# Fitting a nanobody to a muconolactone isomerase family protein

A leucine on one of the target's helices is the landmark of this site, a hydrophobic side chain amid arginines and acidic residues. The target is a muconolactone Delta-isomerase family protein from Actinomycetes, possibly just one domain of it, and the binder is a nanobody. Every structure and binding outcome here is a computational prediction, with no assay behind it.

Target sequence: MEFLVSISLDLNRVPEGQREALLAAEREAALRLGAEGVIVRMWRVRGEARTVGVWRAESDGDLDAALGRLPLRPWLEVTATALEEHYADPGR

Starting nanobody: QVQLVESGGGLVQPGGSLRLSCAASGSIDSLILMGWYRQAPGEQRESVASMSASGSTKYADSVKGRFTISRDNAKNTVALQMNSLKPEDTAVYYCHAFIEDEIGLREYWGQGTQVTVSS

In silico complex, binder last:
Amino acid sequence: MEFLVSISLDLNRVPEGQREALLAAEREAALRLGAEGVIVRMWRVRGEARTVGVWRAESDGDLDAALGRLPLRPWLEVTATALEEHYADPGR
Amino acid sequence: QVQLVESGGGLVQPGGSLRLSCAASGSIDSLILMGWYRQAPGEQRESVASMSASGSTKYADSVKGRFTISRDNAKNTVALQMNSLKPEDTAVYYCHAFIEDEIGLREYWGQGTQVTVSS
Repeated sequence: MEFLVSISLDLNRVPEGQREALLAAEREAALRLGAEGVIVRMWRVRGEARTVGVWRAESDGDLDAALGRLPLRPWLEVTATALEEHYADPGR
Repeated sequence: QVQLVESGGGLVQPGGSLRLSCAASGSIDSLILMGWYRQAPGEQRESVASMSASGSTKYADSVKGRFTISRDNAKNTVALQMNSLKPEDTAVYYCHAFIEDEIGLREYWGQGTQVTVSS
């Protein structure tokens, strides 16, 4: 099951002493989720501290657990929309 | 590479005003956080004001109500309006930014601009 996930970050809300370490850990966690096939695709929204991606999980609960693996999760604003196959999808 | 260039420092009397400006140039994908630190002689560098990409602002308690941070998105510029200046505001002011480029998210510092508040 796939989800369209939008993630935004307000770095002002992250404690100053933790920012570099958390950003490094976030990048590593995102790479692991990609290697596991949980993050299928990911894009940066131009001009924003926001990403949009396709995530694969078996349920809303499994998606929430996967998002919880991101070290910055407490400061992320996340929206997710469940997706279905479309007959006109060139990838089907 | 990104370069931060400050301007607008100088000498001013107590109660006066100054406006600092910082322009970010180079290969910039996203300005995640941009703002100002300051350091007085013999003191540690301290955060003064910052503005995130979402527009949130944060101020040191010592400058709240006197300083205003603003951003010009078209020019990748952040400004600090400093009103009601006090001798205690005397410091070197540094532009600071977290900027995302194609290699990743990096921290950048300007060279600093001197602000002196003296009668």

That leucine is the target's L11. Numbering runs sequentially along each chain, without an antibody scheme. Mutations are always in the binder, and each mutant is built on and compared with the incumbent, the best design so far.

## The hydrophobic patch and its rim

The first mutant is I32T+E100R. I32, in CDR1, lies against the target's L11 and A49, and E100, in CDR3, against its R44. Predicted binding is weaker, and no reliable pose emerges. Threonine offers less hydrophobic surface, and arginine would face another positive charge, so either could be responsible.

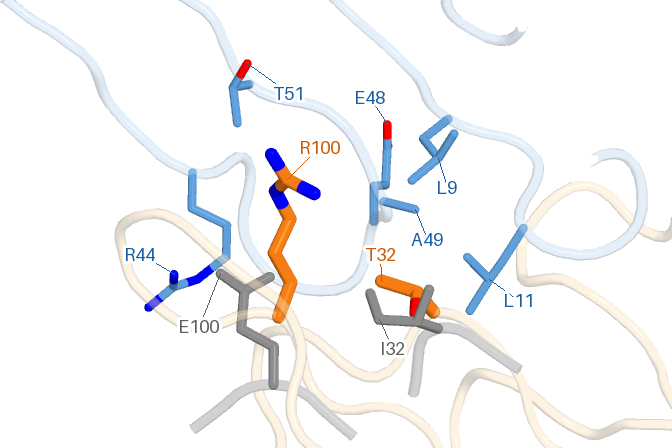
I32T+E100R near the target's L11, R44 and A49, with old side chains gray, new ones orange and target residues blue. Here and below, any dashes link polar atoms that lie close in one sampled model; the discussion ignores those that don't recur across predictions.

In S30D+L105F, CDR1's S30 only grazes the target's R44, G47 and E48, while CDR3's L105 rests on its L23. Predicted affinity is essentially unchanged, so the incumbent stays. D30 meets R44 and F105 keeps L23, but the pose shifts: the binder's F98 gains the target's E20, while I32 loses A49 and E100 loses R44. The gains and losses may cancel.

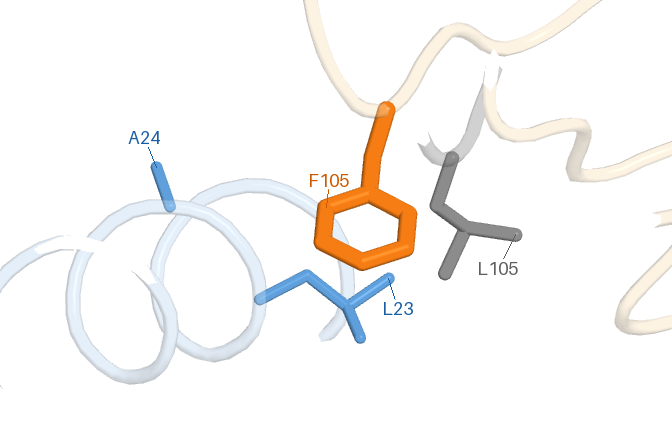
L105F beside the target's L23 and A24.

F98K+D101Q alters CDR3, where F98 covers the target's L11, R19 and L23, and D101 has no lasting contact. The pair is computed to be unfavorable and yields no trustworthy pose. Putting lysine among leucines and beside an arginine is a plausible cause, though D101Q may contribute.

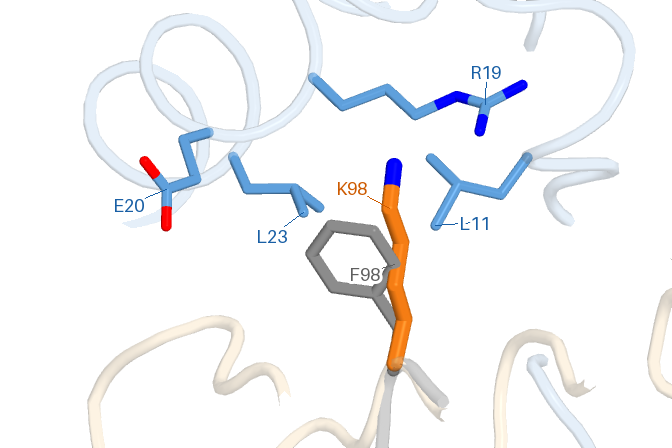
F98K, laid onto the earlier pose, with the target's L11, R19, E20 and L23.

## CDR1 and CDR2 along the target's loops

I32Y+L33Y replaces neighbors that both touch the target's L11, with I32 also touching A49. Predicted binding stays about level, and the mutations are dropped. Y32 lies on the target's L9 and A49, and Y33 on L11 and N12. There seems to be room for rings here, without any net benefit.

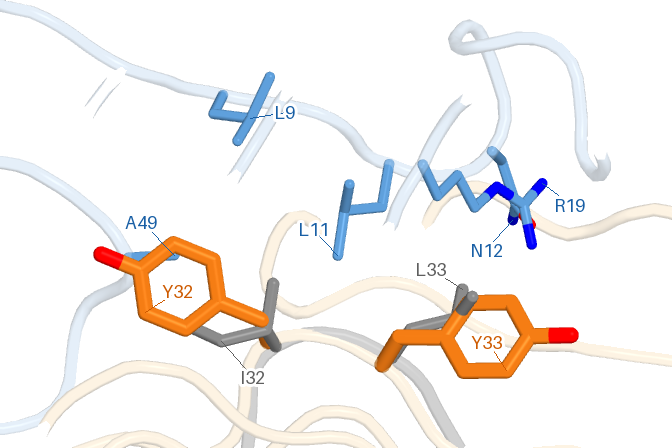
I32Y+L33Y among the target's L9, L11, N12 and A49.

Next comes D29F+I32L. D29 forms a salt bridge with the target's R44, and I32 still contacts L11 and A49. The combination is predicted to stabilize the complex and becomes the incumbent. Yet F29 finds no steady partner, and L32 merely brushes A49. These contacts don't explain the gain, though the salt bridge is apparently dispensable.

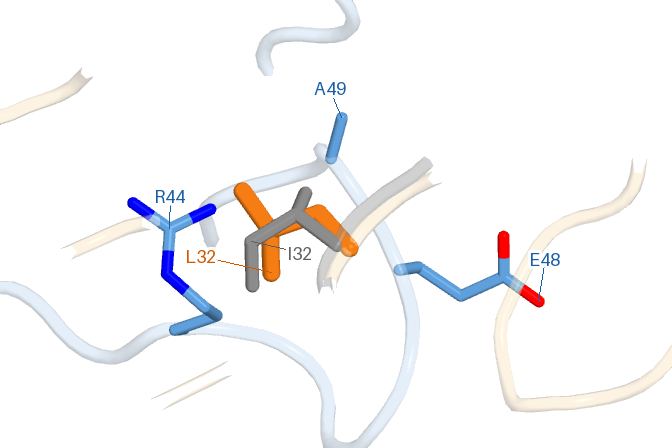
I32L near the target's R44, E48 and A49, with the old binder laid onto the new pose.

S54Y enlarges a CDR2 serine that has no consistent target contact. Predicted affinity decreases. Y54 touches the target's S8 and A49, hydrogen bonding to S8 and to the A49 backbone, and the binder's Y37 gains a hydrogen bond and packing with the target's E16. Added contacts are evidently no guarantee, and the ring may be awkward to accommodate.

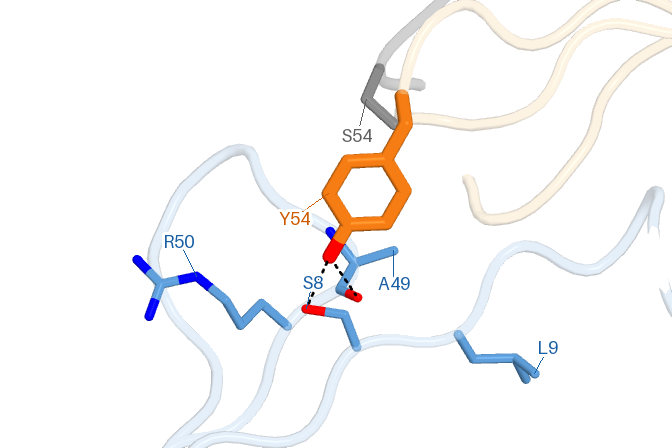
S54Y by the target's S8, L9, A49 and R50, with the old binder laid onto the new pose.

With S30G+S52R, the residues replaced are S30, which skims the target's R44, and CDR2's S52, which holds no stable contact. Predicted binding is much weaker, with no dependable pose. Glycine could loosen CDR1, or arginine could crowd the interface.

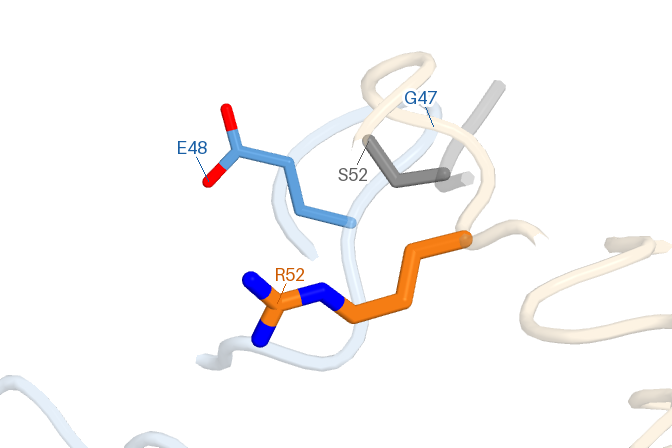
S52R near the target's G47 and E48.

L32Y+S52R pairs the same arginine with a change at L32, which lightly touches the target's A49. This is predicted to destabilize the complex severely, again leaving the pose unresolved. S52R is the natural suspect, since it appears in both large losses and Y32 is tolerated in an earlier mutant, but it is never tested alone.

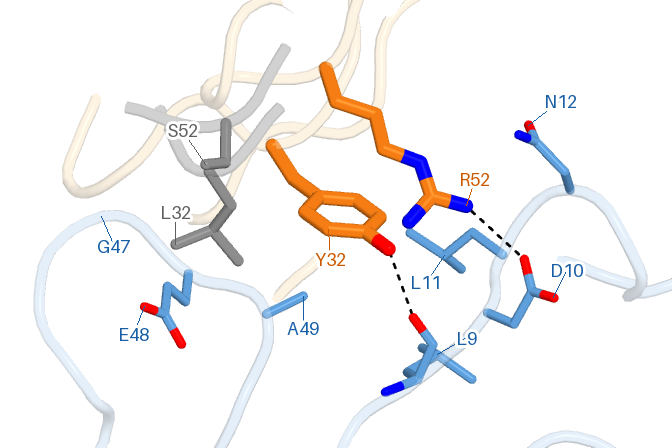
L32Y+S52R with the target's L9 to N12 and G47 to A49.

## CDR3 on the helix, and the flanking loops

I103D+L105I changes I103, which has no regular partner, and L105, which sits on the target's L23. It is expected to enhance affinity, and both mutations are carried forward. D103 makes a backbone hydrogen bond with the target's R27, and I105 spans L11 and L23, while the binder's F98 lets go of L23. An acid near arginine and a branched side chain between leucines both make chemical sense, but their contributions can't be separated.

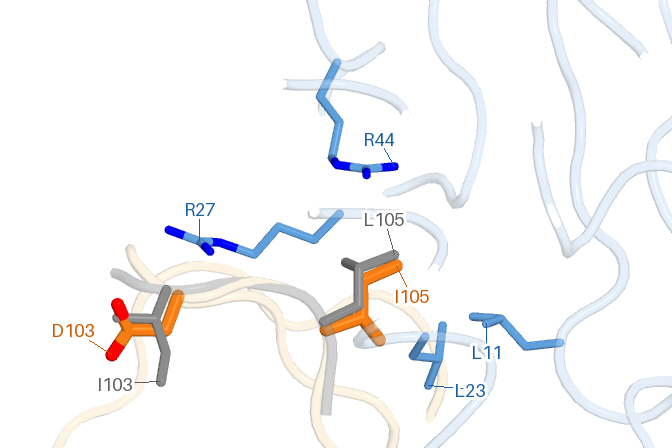
I103D+L105I facing the target's L11, L23, R27 and R44.

In the new incumbent, CDR2's A53 nestles against the target's G47, and CDR3's E107 forms a salt bridge with its R19. Changing both, as A53I+E107Q, lowers predicted affinity. I53 stays on G47, Q107 hydrogen bonds to and lies along R19, and the binder's S54 loses its packing on the target's E48. Either the added bulk or the lost charge might be the cost.

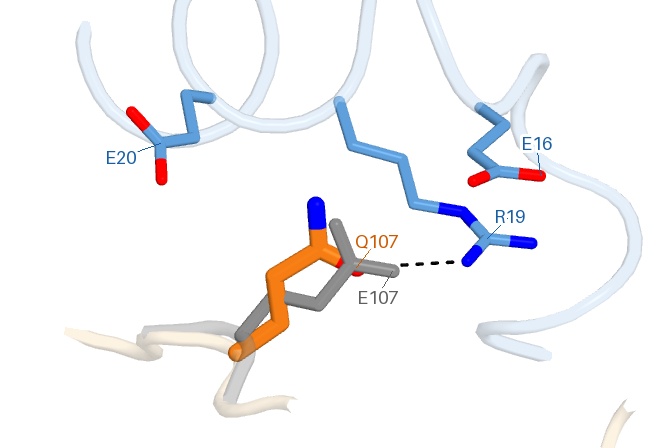
E107Q with the target's E16, R19 and E20.

For L33V+S54T, L33 has only glancing contact with the target's L11 and N12, whereas S54 now packs against and hydrogen bonds to its E48. The result is computed to be unfavorable. V33 hardly reaches A49, and T54 just skims G47 and E48. Some contacts form elsewhere, but the binder's L32 loses L11 and R44, and F98 loses R19. Branching next to the backbone may disturb how these loops seat.

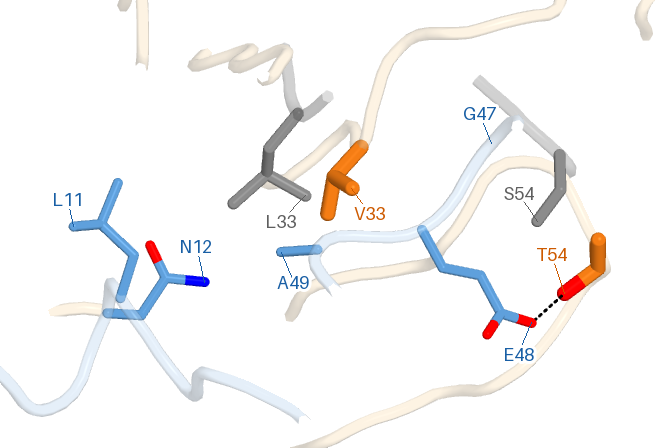
L33V+S54T near the target's L11, N12, G47, E48 and A49.

L32I restores the original residue where leucine now contacts the target's L11 and R44. The reversion is expected to reduce affinity. I32 keeps R44 but exchanges L11 for E48 and A49. This isolates an advantage for leucine in the current background, probably because its shape reaches L11 better.

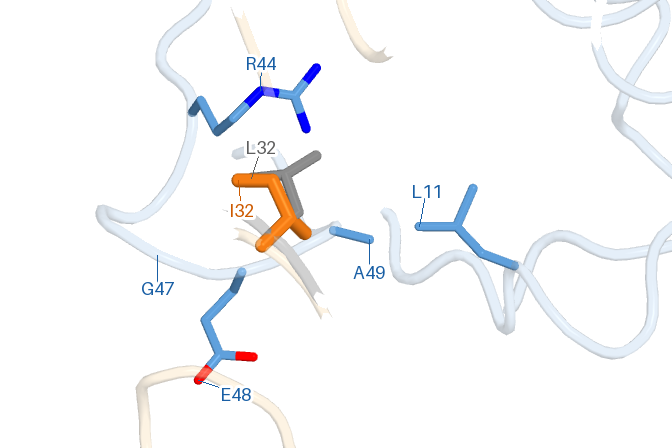
L32I among the target's L11, R44, G47, E48 and A49.

E107Q on its own removes the charge that pairs with the target's R19. Predicted binding is stronger, making this the incumbent. Q107 still engages R19 through a hydrogen bond and packing. The starting design has E107 close to the target's E20, so the amide may keep the arginine while avoiding repulsion. The result also points to A53I as the liability in A53I+E107Q.

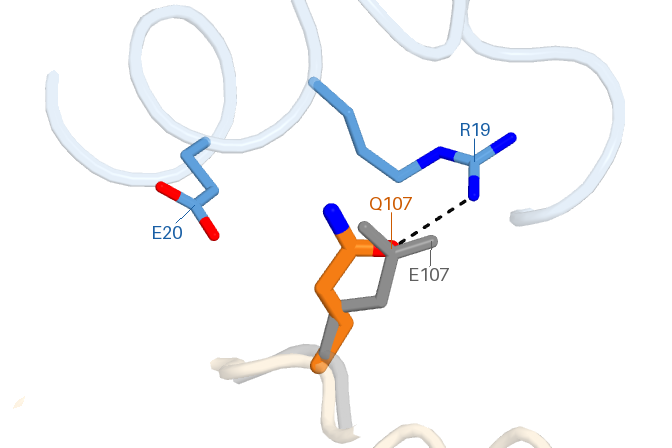
E107Q beside the target's R19 and E20.

A53I+F98W enlarges A53, which touches the target's G47 and shares a backbone hydrogen bond with it, and F98, which lies on its L11 and R19. Predicted affinity falls sharply. W98 adds L23 and a hydrogen bond to N12, but the binder's positions 53 and 54 both lose their backbone bonds to G47, and Y37 no longer packs on N12. Bulk probably spoils the close backbone approach, although tryptophan's share of the loss is unknown.

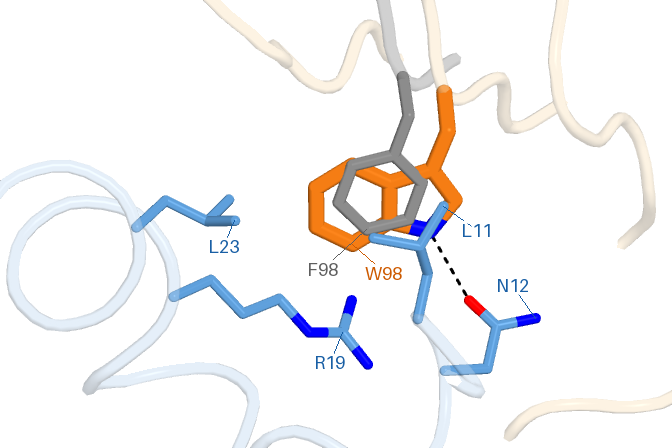
F98W with the target's L11, N12, R19 and L23.

D101N neutralizes a CDR3 residue with no persistent target contact. The change is predicted to destabilize the complex. N101 has no partner either, and the binder's F98 regains the target's L23, so the contacts offer no explanation. Loop shape or longer-range charge effects are possibilities.

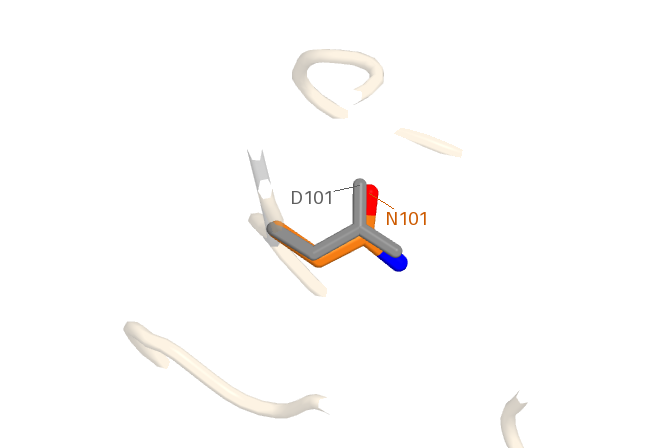
D101N, with no target residue close enough to be drawn.

In A53I+S54A, both original residues bond backbone to backbone with the target's G47, and S54 also hydrogen bonds to its E48. Predicted binding weakens. The pose shifts, with I53 moving onto E48 and A49 and A54 scarcely touching the target's D10. Despite new contacts elsewhere, the binder's L32 loses R44 and Y37 loses N12. Extra bulk and a missing hydroxyl could both unseat CDR2.

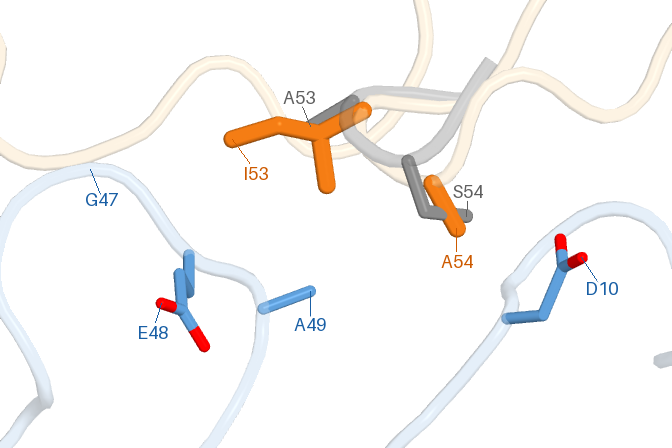
A53I+S54A near the target's D10, G47, E48 and A49, with the old binder laid onto the new pose.

## What the site asks of a binder

The best design overall carries D29F+I32L+I103D+L105I+E107Q. Its predicted binding is much stronger than the starting nanobody's, with moderate confidence in the modelled interface.

Final nanobody: QVQLVESGGGLVQPGGSLRLSCAASGSIFSLLLMGWYRQAPGEQRESVASMSASGSTKYADSVKGRFTISRDNAKNTVALQMNSLKPEDTAVYYCHAFIEDEDGIRQYWGQGTQVTVSS

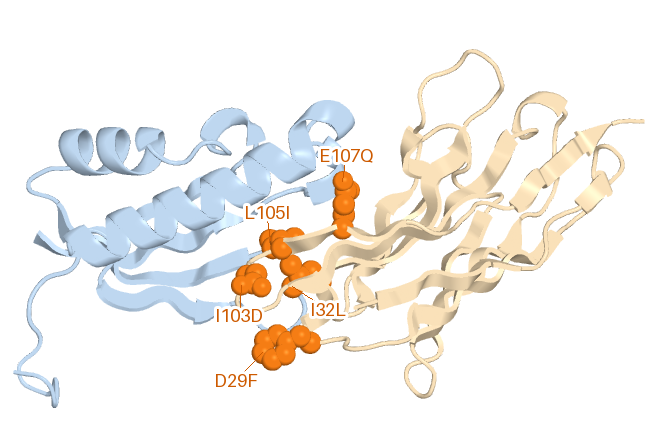
The final complex, with the target pale blue, the binder pale orange and side chains that differ from the start as orange spheres.

The predictions favor hydrophobic cover for the target's L11 and L23, supplied by the binder's L32, F98 and I105. Around that patch they favor polar partners for the target's arginines: E100 for R44, D103 for R27 and neutral Q107 for R19. Of these, only L32 and Q107 are supported by single mutations.

In CDR2, small A53 and S54 suit the target's G47 and E48, allowing backbone pairing and a side-chain hydrogen bond. The framework also takes part, although no mutant tests it: the binder's Y37 meets the target's N12 and R19, and its R45 and W109 meet E16. Nearby, the binder's K58 pairs with the target's D10.

The predictions argue against bulk at binder positions 53 and 54, and against neutralizing D101. Positive charge at 52, 98 or 100 also looks best avoided, though that evidence comes only from paired mutations.